User: Which surface of Protein S100 does this antibody Fv cover?

Target: MSHPTETERCIESLIAVFQRYAGRNRKNNTLSKTEFLAFMNTELAAFTKNQKDPGVLDRMMKKLDLNCDGQLDFQEFLNLIGGLAVACHESFLSAPQKHI

Starting design: VH: QVQLQQSDAELVKPGASVKISCKASGYTFTNYATHWAKQKPEQGLEWIGYIWVGRNTIKYNEKFKGKATLTADKSSSTAYMQLNSLTSEDSAVYFCKRPAGNHWGQGTTLTVSS VL: DIQMTQSPASLSVSVGETVTITCRASENIDEGLAWYQQKQGKSPQLLVYAADLLEDGVPSRFSGSGSGTQYSLKINSLQSEDFGSYYCQHSYNGTRTFGGGTRLEIK

Reply: It covers the target loop from Asp65 to Asp73, the helices on either side, and a neighboring patch that includes Asn25, Arg26 and Lys33. Numbering is sequential along each chain, and binder residues are marked VH or VL. All structures here are computed, and each verdict on binding is a prediction from a modeled interface, not a measurement. Every variant is compared with the template, the best design so far.

User: What happens with VL D30E/Y49R/R96T?

Reply: It scores far below the starting design. In the template, VL Asp30 pairs with target Arg26, framework residue VL Tyr49 lies against Met61, Lys62, Asp65, Cys68 and Gly70, and VL Arg96 hydrogen-bonds to the Asn67 backbone. The variant has no reliable docked structure, and the blame cannot be divided among the swaps.

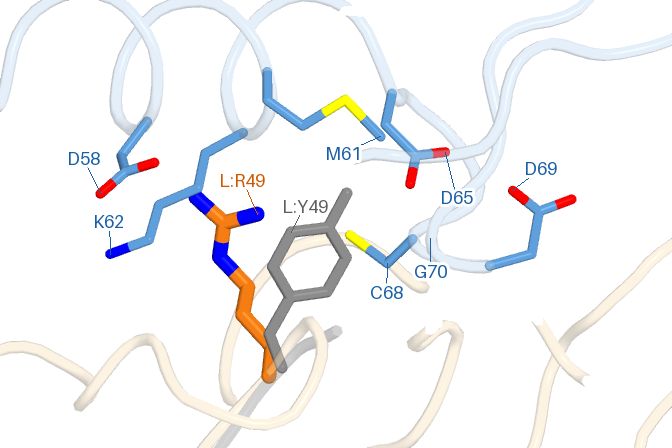
VL Y49R overlaid on the template's pose, with the old side chain gray, the new one orange, and target residues including Lys62, Asp65 and Cys68 blue. The close-ups each come from a single predicted structure, whose polar contacts are dashed; a bond that most other predictions lack is treated as absent in the text.

User: And VL R96M on its own?

Reply: This also ranks far lower, with no dependable pose. Methionine is long and flexible, but its side chain cannot donate a hydrogen bond. The link from this CDR-L3 arginine to the backbone of target Asn67 therefore probably helps anchor the loop.

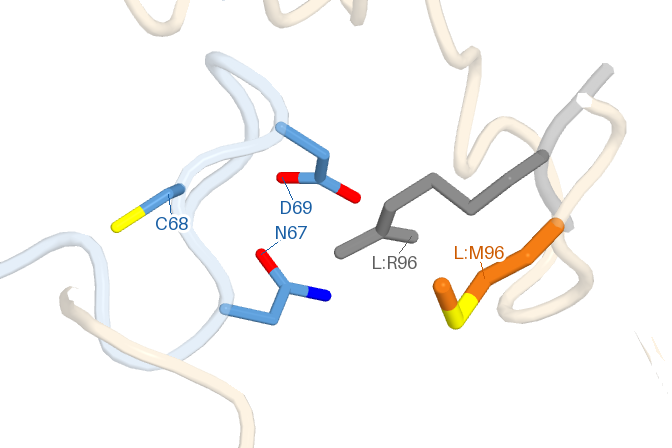
VL R96M beside target Asn67, Cys68 and Asp69.

User: How does VL D52K fare?

Reply: It scores below the template. VL Asp52 in CDR-L2 forms a salt bridge with target Lys33. The variant's placement is uncertain, but replacing that attraction with a like charge is a plausible cause.

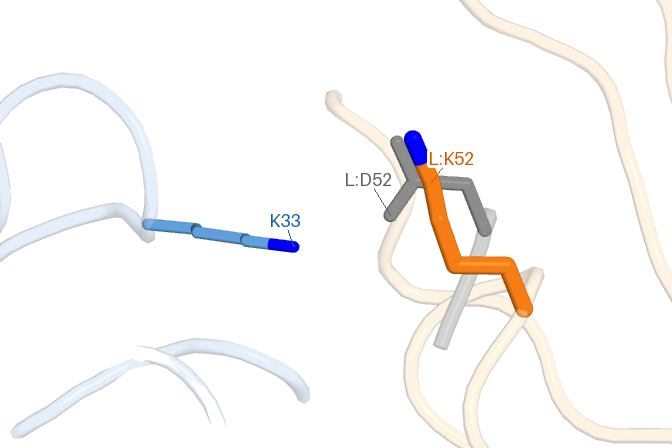
VL D52K near target Lys33.

User: What about VH A100E with VL D52N/S91R?

Reply: The combination ranks much lower and does not dock convincingly. VH Ala100 only grazes target Leu66 and Cys68, while VL Ser91 sits against Asp69 and hydrogen-bonds to its backbone. Arginine may crowd that spot, and VL Asn52 lacks the charge that pairs with Lys33, but neither effect is isolated.

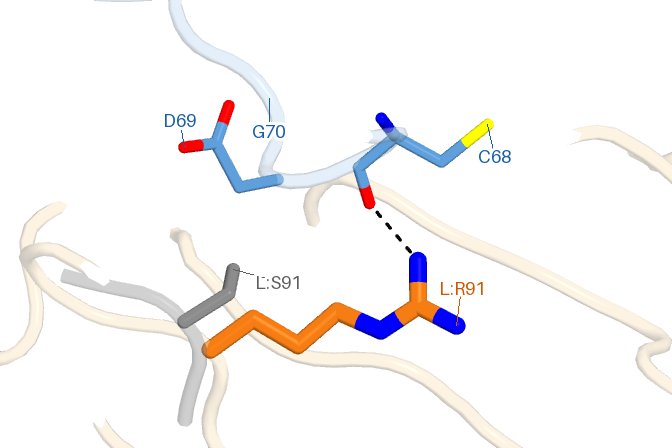
VL S91R beside target Cys68, Asp69 and Gly70.

User: And VH R55Y with VL Y92L?

Reply: They score far below the template. VH Arg55 in CDR-H2 makes salt bridges with target Asp73 and Glu76 and hydrogen-bonds to Gln75. VL Tyr92 bonds to Asn25 and leans on Arg26. No trustworthy pose emerges, though losing either the charge or the polar ring could matter.

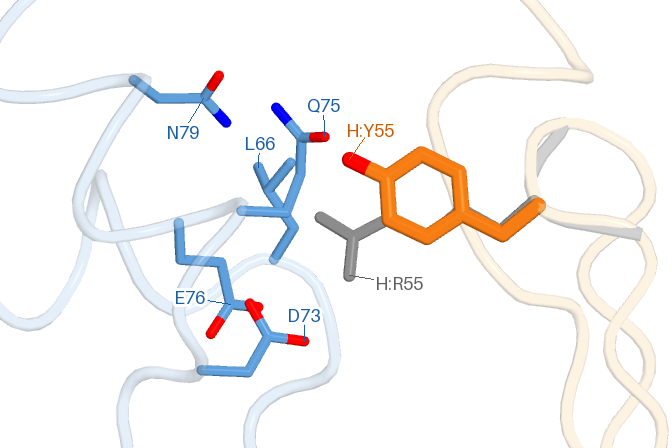
VH R55Y near target Asp73, Gln75 and Glu76.

User: What does VH A100R with VL Y49F do?

Reply: This variant ranks higher and becomes the template. Where alanine hardly reached the target, VH Arg100 in CDR-H3 lies along Lys62, Leu66 and Cys68 and hydrogen-bonds to the Lys62 backbone. VL Phe49 gives up tyrosine's hydrogen bond to Asp65 but still rests against Lys62, Asp65 and Cys68. Nearby, VL Leu46 gains contact with Cys68, while VL Glu31 loses its bond to Thr34. Arginine's reach is an appealing explanation, but the credit belongs to the pair.

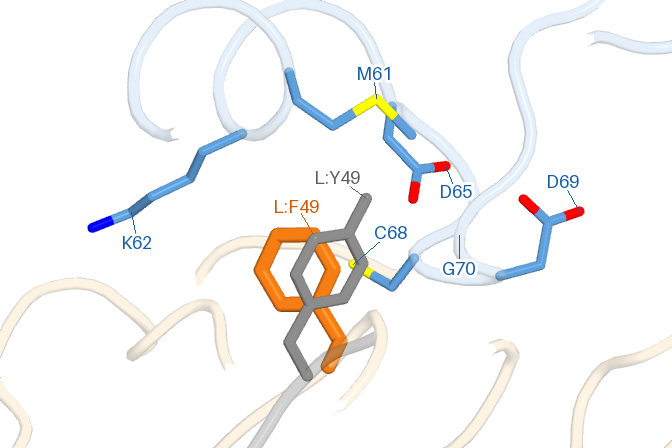
VL Y49F among target Met61, Lys62, Asp65 and Cys68.

User: What comes of VH G54P/R100H?

Reply: It falls far below the new template, and its pose is unresolved. Histidine probably cannot match the reach of VH Arg100 to the target's Lys62 backbone. VH Gly54 merely brushes Gln75, but proline could distort CDR-H2, so either swap may be responsible.

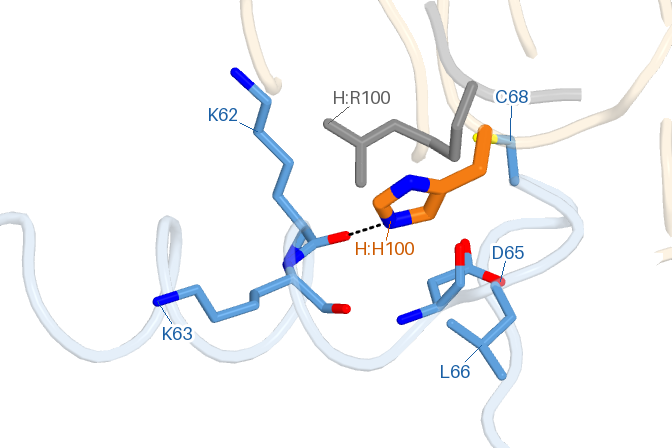
VH R100H near target Lys62, Leu66 and Cys68.

User: How about VH R55E?

Reply: The variant ranks far lower. No reliable complex is predicted, but the swap would put a negative charge where arginine pairs with target Asp73 and Glu76. Together with the tyrosine variant, this suggests the acidic patch wants a positive partner.

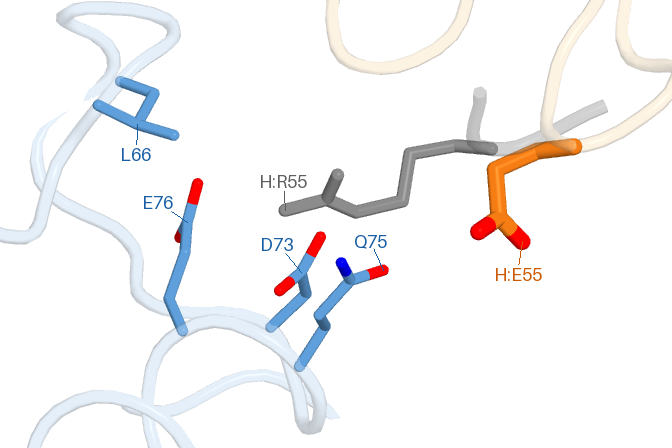
VH R55E overlaid on the template's pose, facing target Asp73, Gln75 and Glu76.

User: And VL D56Q/R96Y?

Reply: This pair scores well below the template, a large drop. It removes the charge that VL Asp56 offers target Lys62, along with the arginine that bonds to the Asn67 backbone. With no settled pose, their separate costs are unknown.

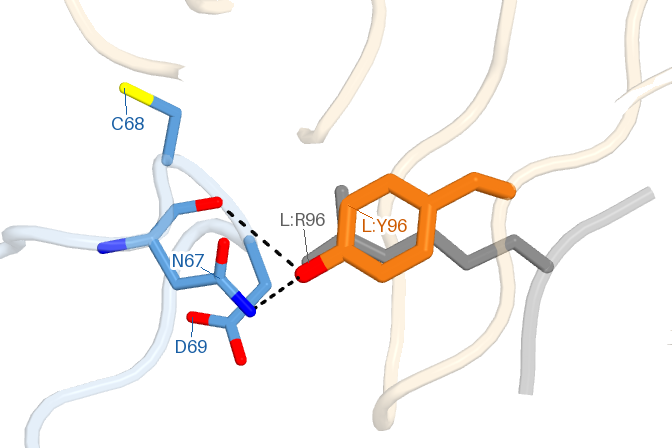
VL R96Y beside target Asn67, Cys68 and Asp69.

User: What happens with VH Y32L/G54L?

Reply: It ranks much lower and cannot be placed with confidence. VH Tyr32 in CDR-H1 rests against target Leu66, and leucine lacks its flat ring. Leucine at VH 54 also adds bulk near Gln75 and restricts the backbone more than glycine does. Either might disturb the fit.

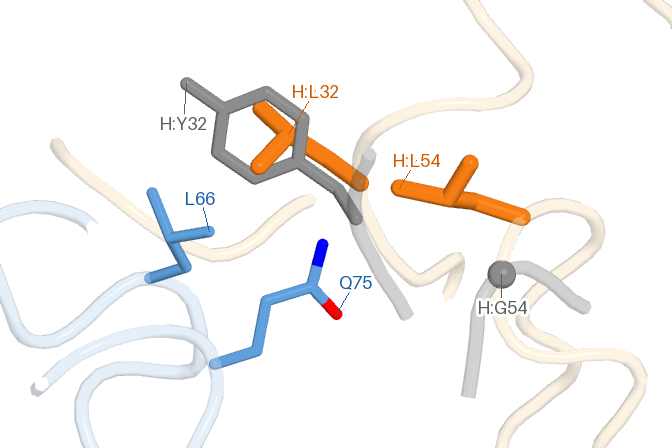
VH Y32L/G54L with target Leu66 and Gln75.

User: What about VL F49M?

Reply: It scores far below the template. VL Met49 still touches target Asp65 and Cys68, but not Lys62. VH Arg100 also loses its bond to the Lys62 backbone, and VL Leu46 its contact with Cys68. The rigid ring seems to organize its neighbors in a way that a flexible hydrophobic chain cannot.

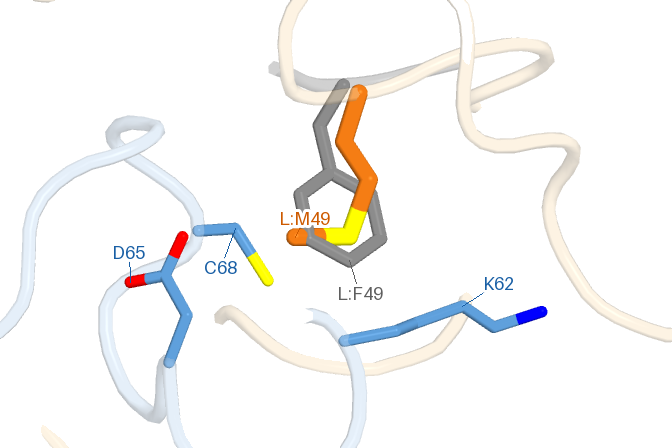
VL F49M with target Lys62, Asp65 and Cys68.

User: How does VL Y92W do?

Reply: It ranks higher, so it is carried forward in the template. In CDR-L3, the tyrosine now leans on target Arg26, whereas tryptophan lies against Asn25. The broader ring may fit this edge better. The contacts explain the gain only partly, since VH Arg100 also comes close to the like charge of Lys62.

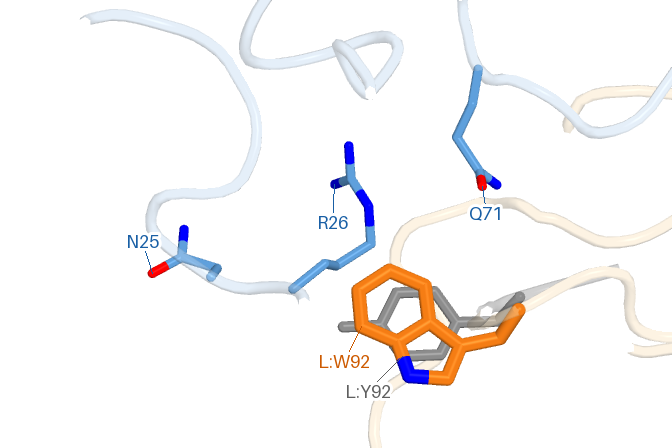
VL Y92W near target Asn25, Arg26 and Gln71.

User: And VH Y32W?

Reply: It scores about level with the template, which stays unchanged. Tryptophan meets target Leu66 as tyrosine does, but VH Pro99 and VH Arg100 lose touch with that leucine. The larger ring may simply take over surface its neighbors were covering.

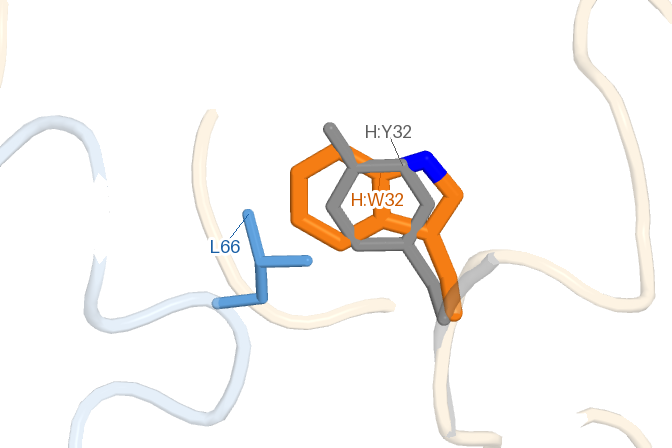
VH Y32W against target Leu66.

User: What does VL L54E/E55L give?

Reply: A variant that ranks far lower. VL Glu54 keeps the hydrogen bond to target Lys62, which comes from the binder's backbone, but VL Leu55 lacks even the faint contact glutamate had there. VH Arg100 shifts its bond from the Lys62 backbone to that of Lys63, and VL Asp30 ends up near the like-charged Glu35. These CDR-L2 swaps appear to unsettle the wider interface.

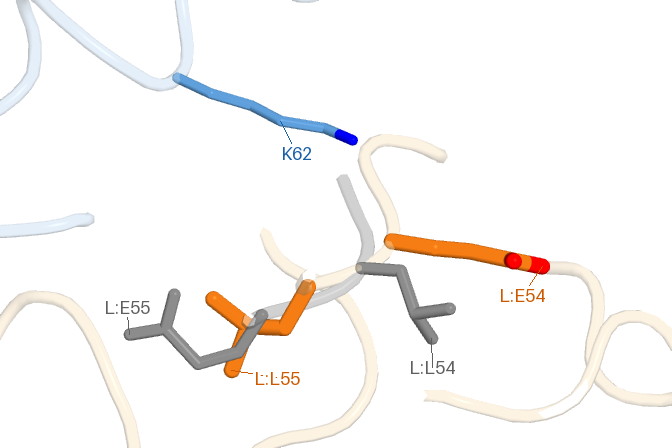
VL L54E/E55L beside target Lys62.

User: And VL F49M/G94P?

Reply: This scores far below the template, without a credible pose. It removes the ring that meets target Lys62, Asp65 and Cys68, a swap already costly alone. VL Gly94 only skims Asn28, and what proline contributes there cannot be separated out.

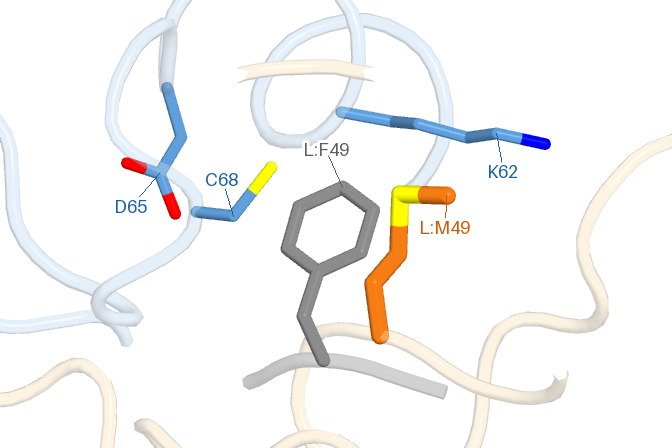
VL F49M overlaid on the template's pose, near target Lys62, Asp65 and Cys68.

User: How does VL D30Y/R96Y fare?

Reply: It ranks lower. In this template, VL Asp30 in CDR-L1 hydrogen-bonds to target Ser32 and Thr34, whereas tyrosine only brushes Arg26 and Ser32. Its neighbor VL Glu31 trades the Lys33 salt bridge for a bond to Thr34, and VH Pro99 loses Leu66. VL Tyr96 bonds to Asn67 and touches Asp69, but arginine's bond to the backbone is gone. The new contacts apparently do not repay these losses.

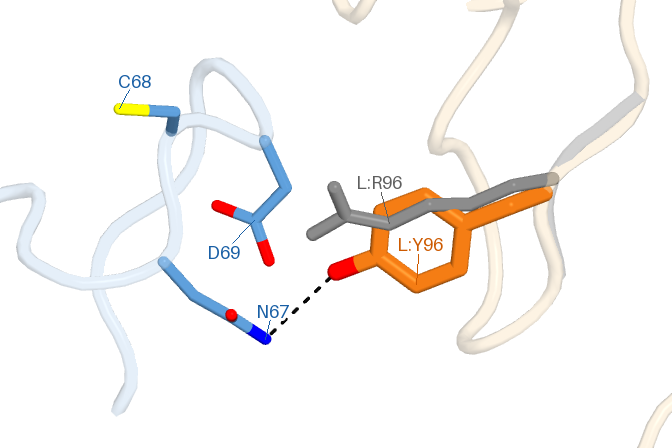
VL R96Y with target Asn67, Cys68 and Asp69.

User: What about VH Y32F/P99G with VL L53W?

Reply: This variant scores above the template and replaces it. VH Phe32 keeps a ring against target Leu66, while VH Gly99 retains only light contact where proline pressed on Leu66 and Asn67. VL Trp53 spans Lys33, Met61 and Lys62, gaining Lys33 and giving up leucine's contact with Asp58. VH Arg100 adds a bond to the Asp65 backbone and escapes the charge of Lys62, though VL Leu46 loses Cys68 and VL Phe49 loses Asp65. Tryptophan may suit the long lysine and methionine chains, and glycine may let CDR-H3 adjust, but no single swap can claim the gain.

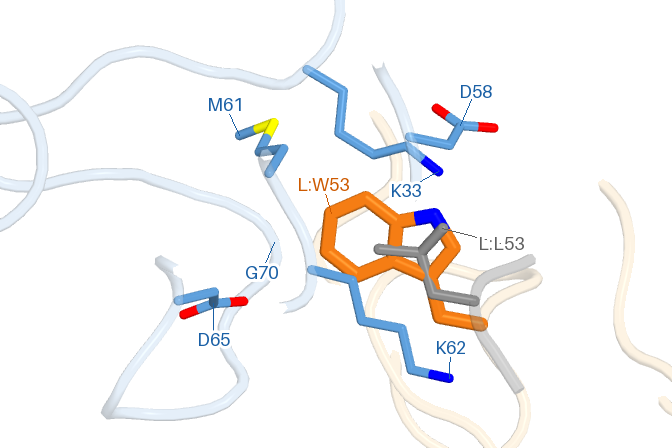
VL L53W among target Lys33, Asp58, Met61 and Lys62.

User: Which design is best overall?

Reply: That last variant, carrying VH Y32F/P99G/A100R and VL Y49F/L53W/Y92W. It ranks far higher than the start, and its interface is predicted with confidence.

Final design: VH: QVQLQQSDAELVKPGASVKISCKASGYTFTNFATHWAKQKPEQGLEWIGYIWVGRNTIKYNEKFKGKATLTADKSSSTAYMQLNSLTSEDSAVYFCKRGRGNHWGQGTTLTVSS VL: DIQMTQSPASLSVSVGETVTITCRASENIDEGLAWYQQKQGKSPQLLVFAADWLEDGVPSRFSGSGSGTQYSLKINSLQSEDFGSYYCQHSWNGTRTFGGGTRLEIK

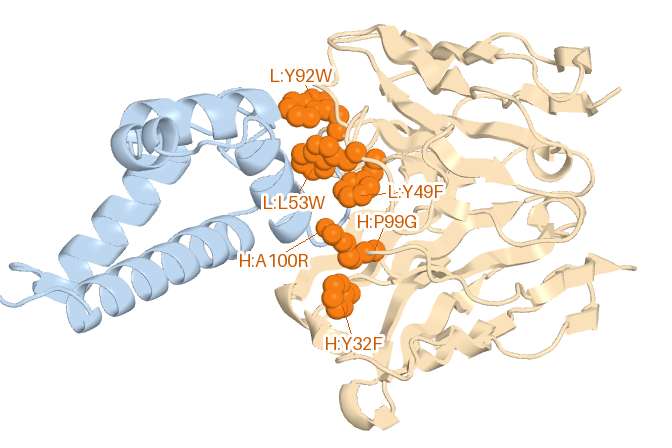
The whole final complex, with the target pale blue, the binder pale orange, and side chains that differ from the start as orange spheres.

User: So what does this target want from a binder?

Reply: The predictions favor hydrogen-bond donors that reach the target's backbone: VL Arg96 to Asn67, VH Arg100 to Lys62 and Asp65, and the small VL Ser91 to Asp69. VH His35 and VH Trp52 also hold Asn67, though neither is varied.

They favor complementary charges too, with VH Arg55 facing Asp73 and Glu76, VL Glu31 and VL Asp52 facing Lys33, and VL Asp56 facing Lys62. VL Asp30 supplies a small polar partner for Ser32 and Thr34.

Aromatic rings suit VL 49 over Lys62 and Cys68, VH 32 against Leu66, and VL 92, where tryptophan outranks tyrosine. VL Trp53 and VH Gly99 are supported only as part of a combination.

The clearest things to avoid are reversing the charge at VH 55 or VL 52 and putting methionine at VL 49 or VL 96. Replacing VH Gly54 or changing VL 54 and 55 is also disfavored, though that evidence comes only from combined swaps.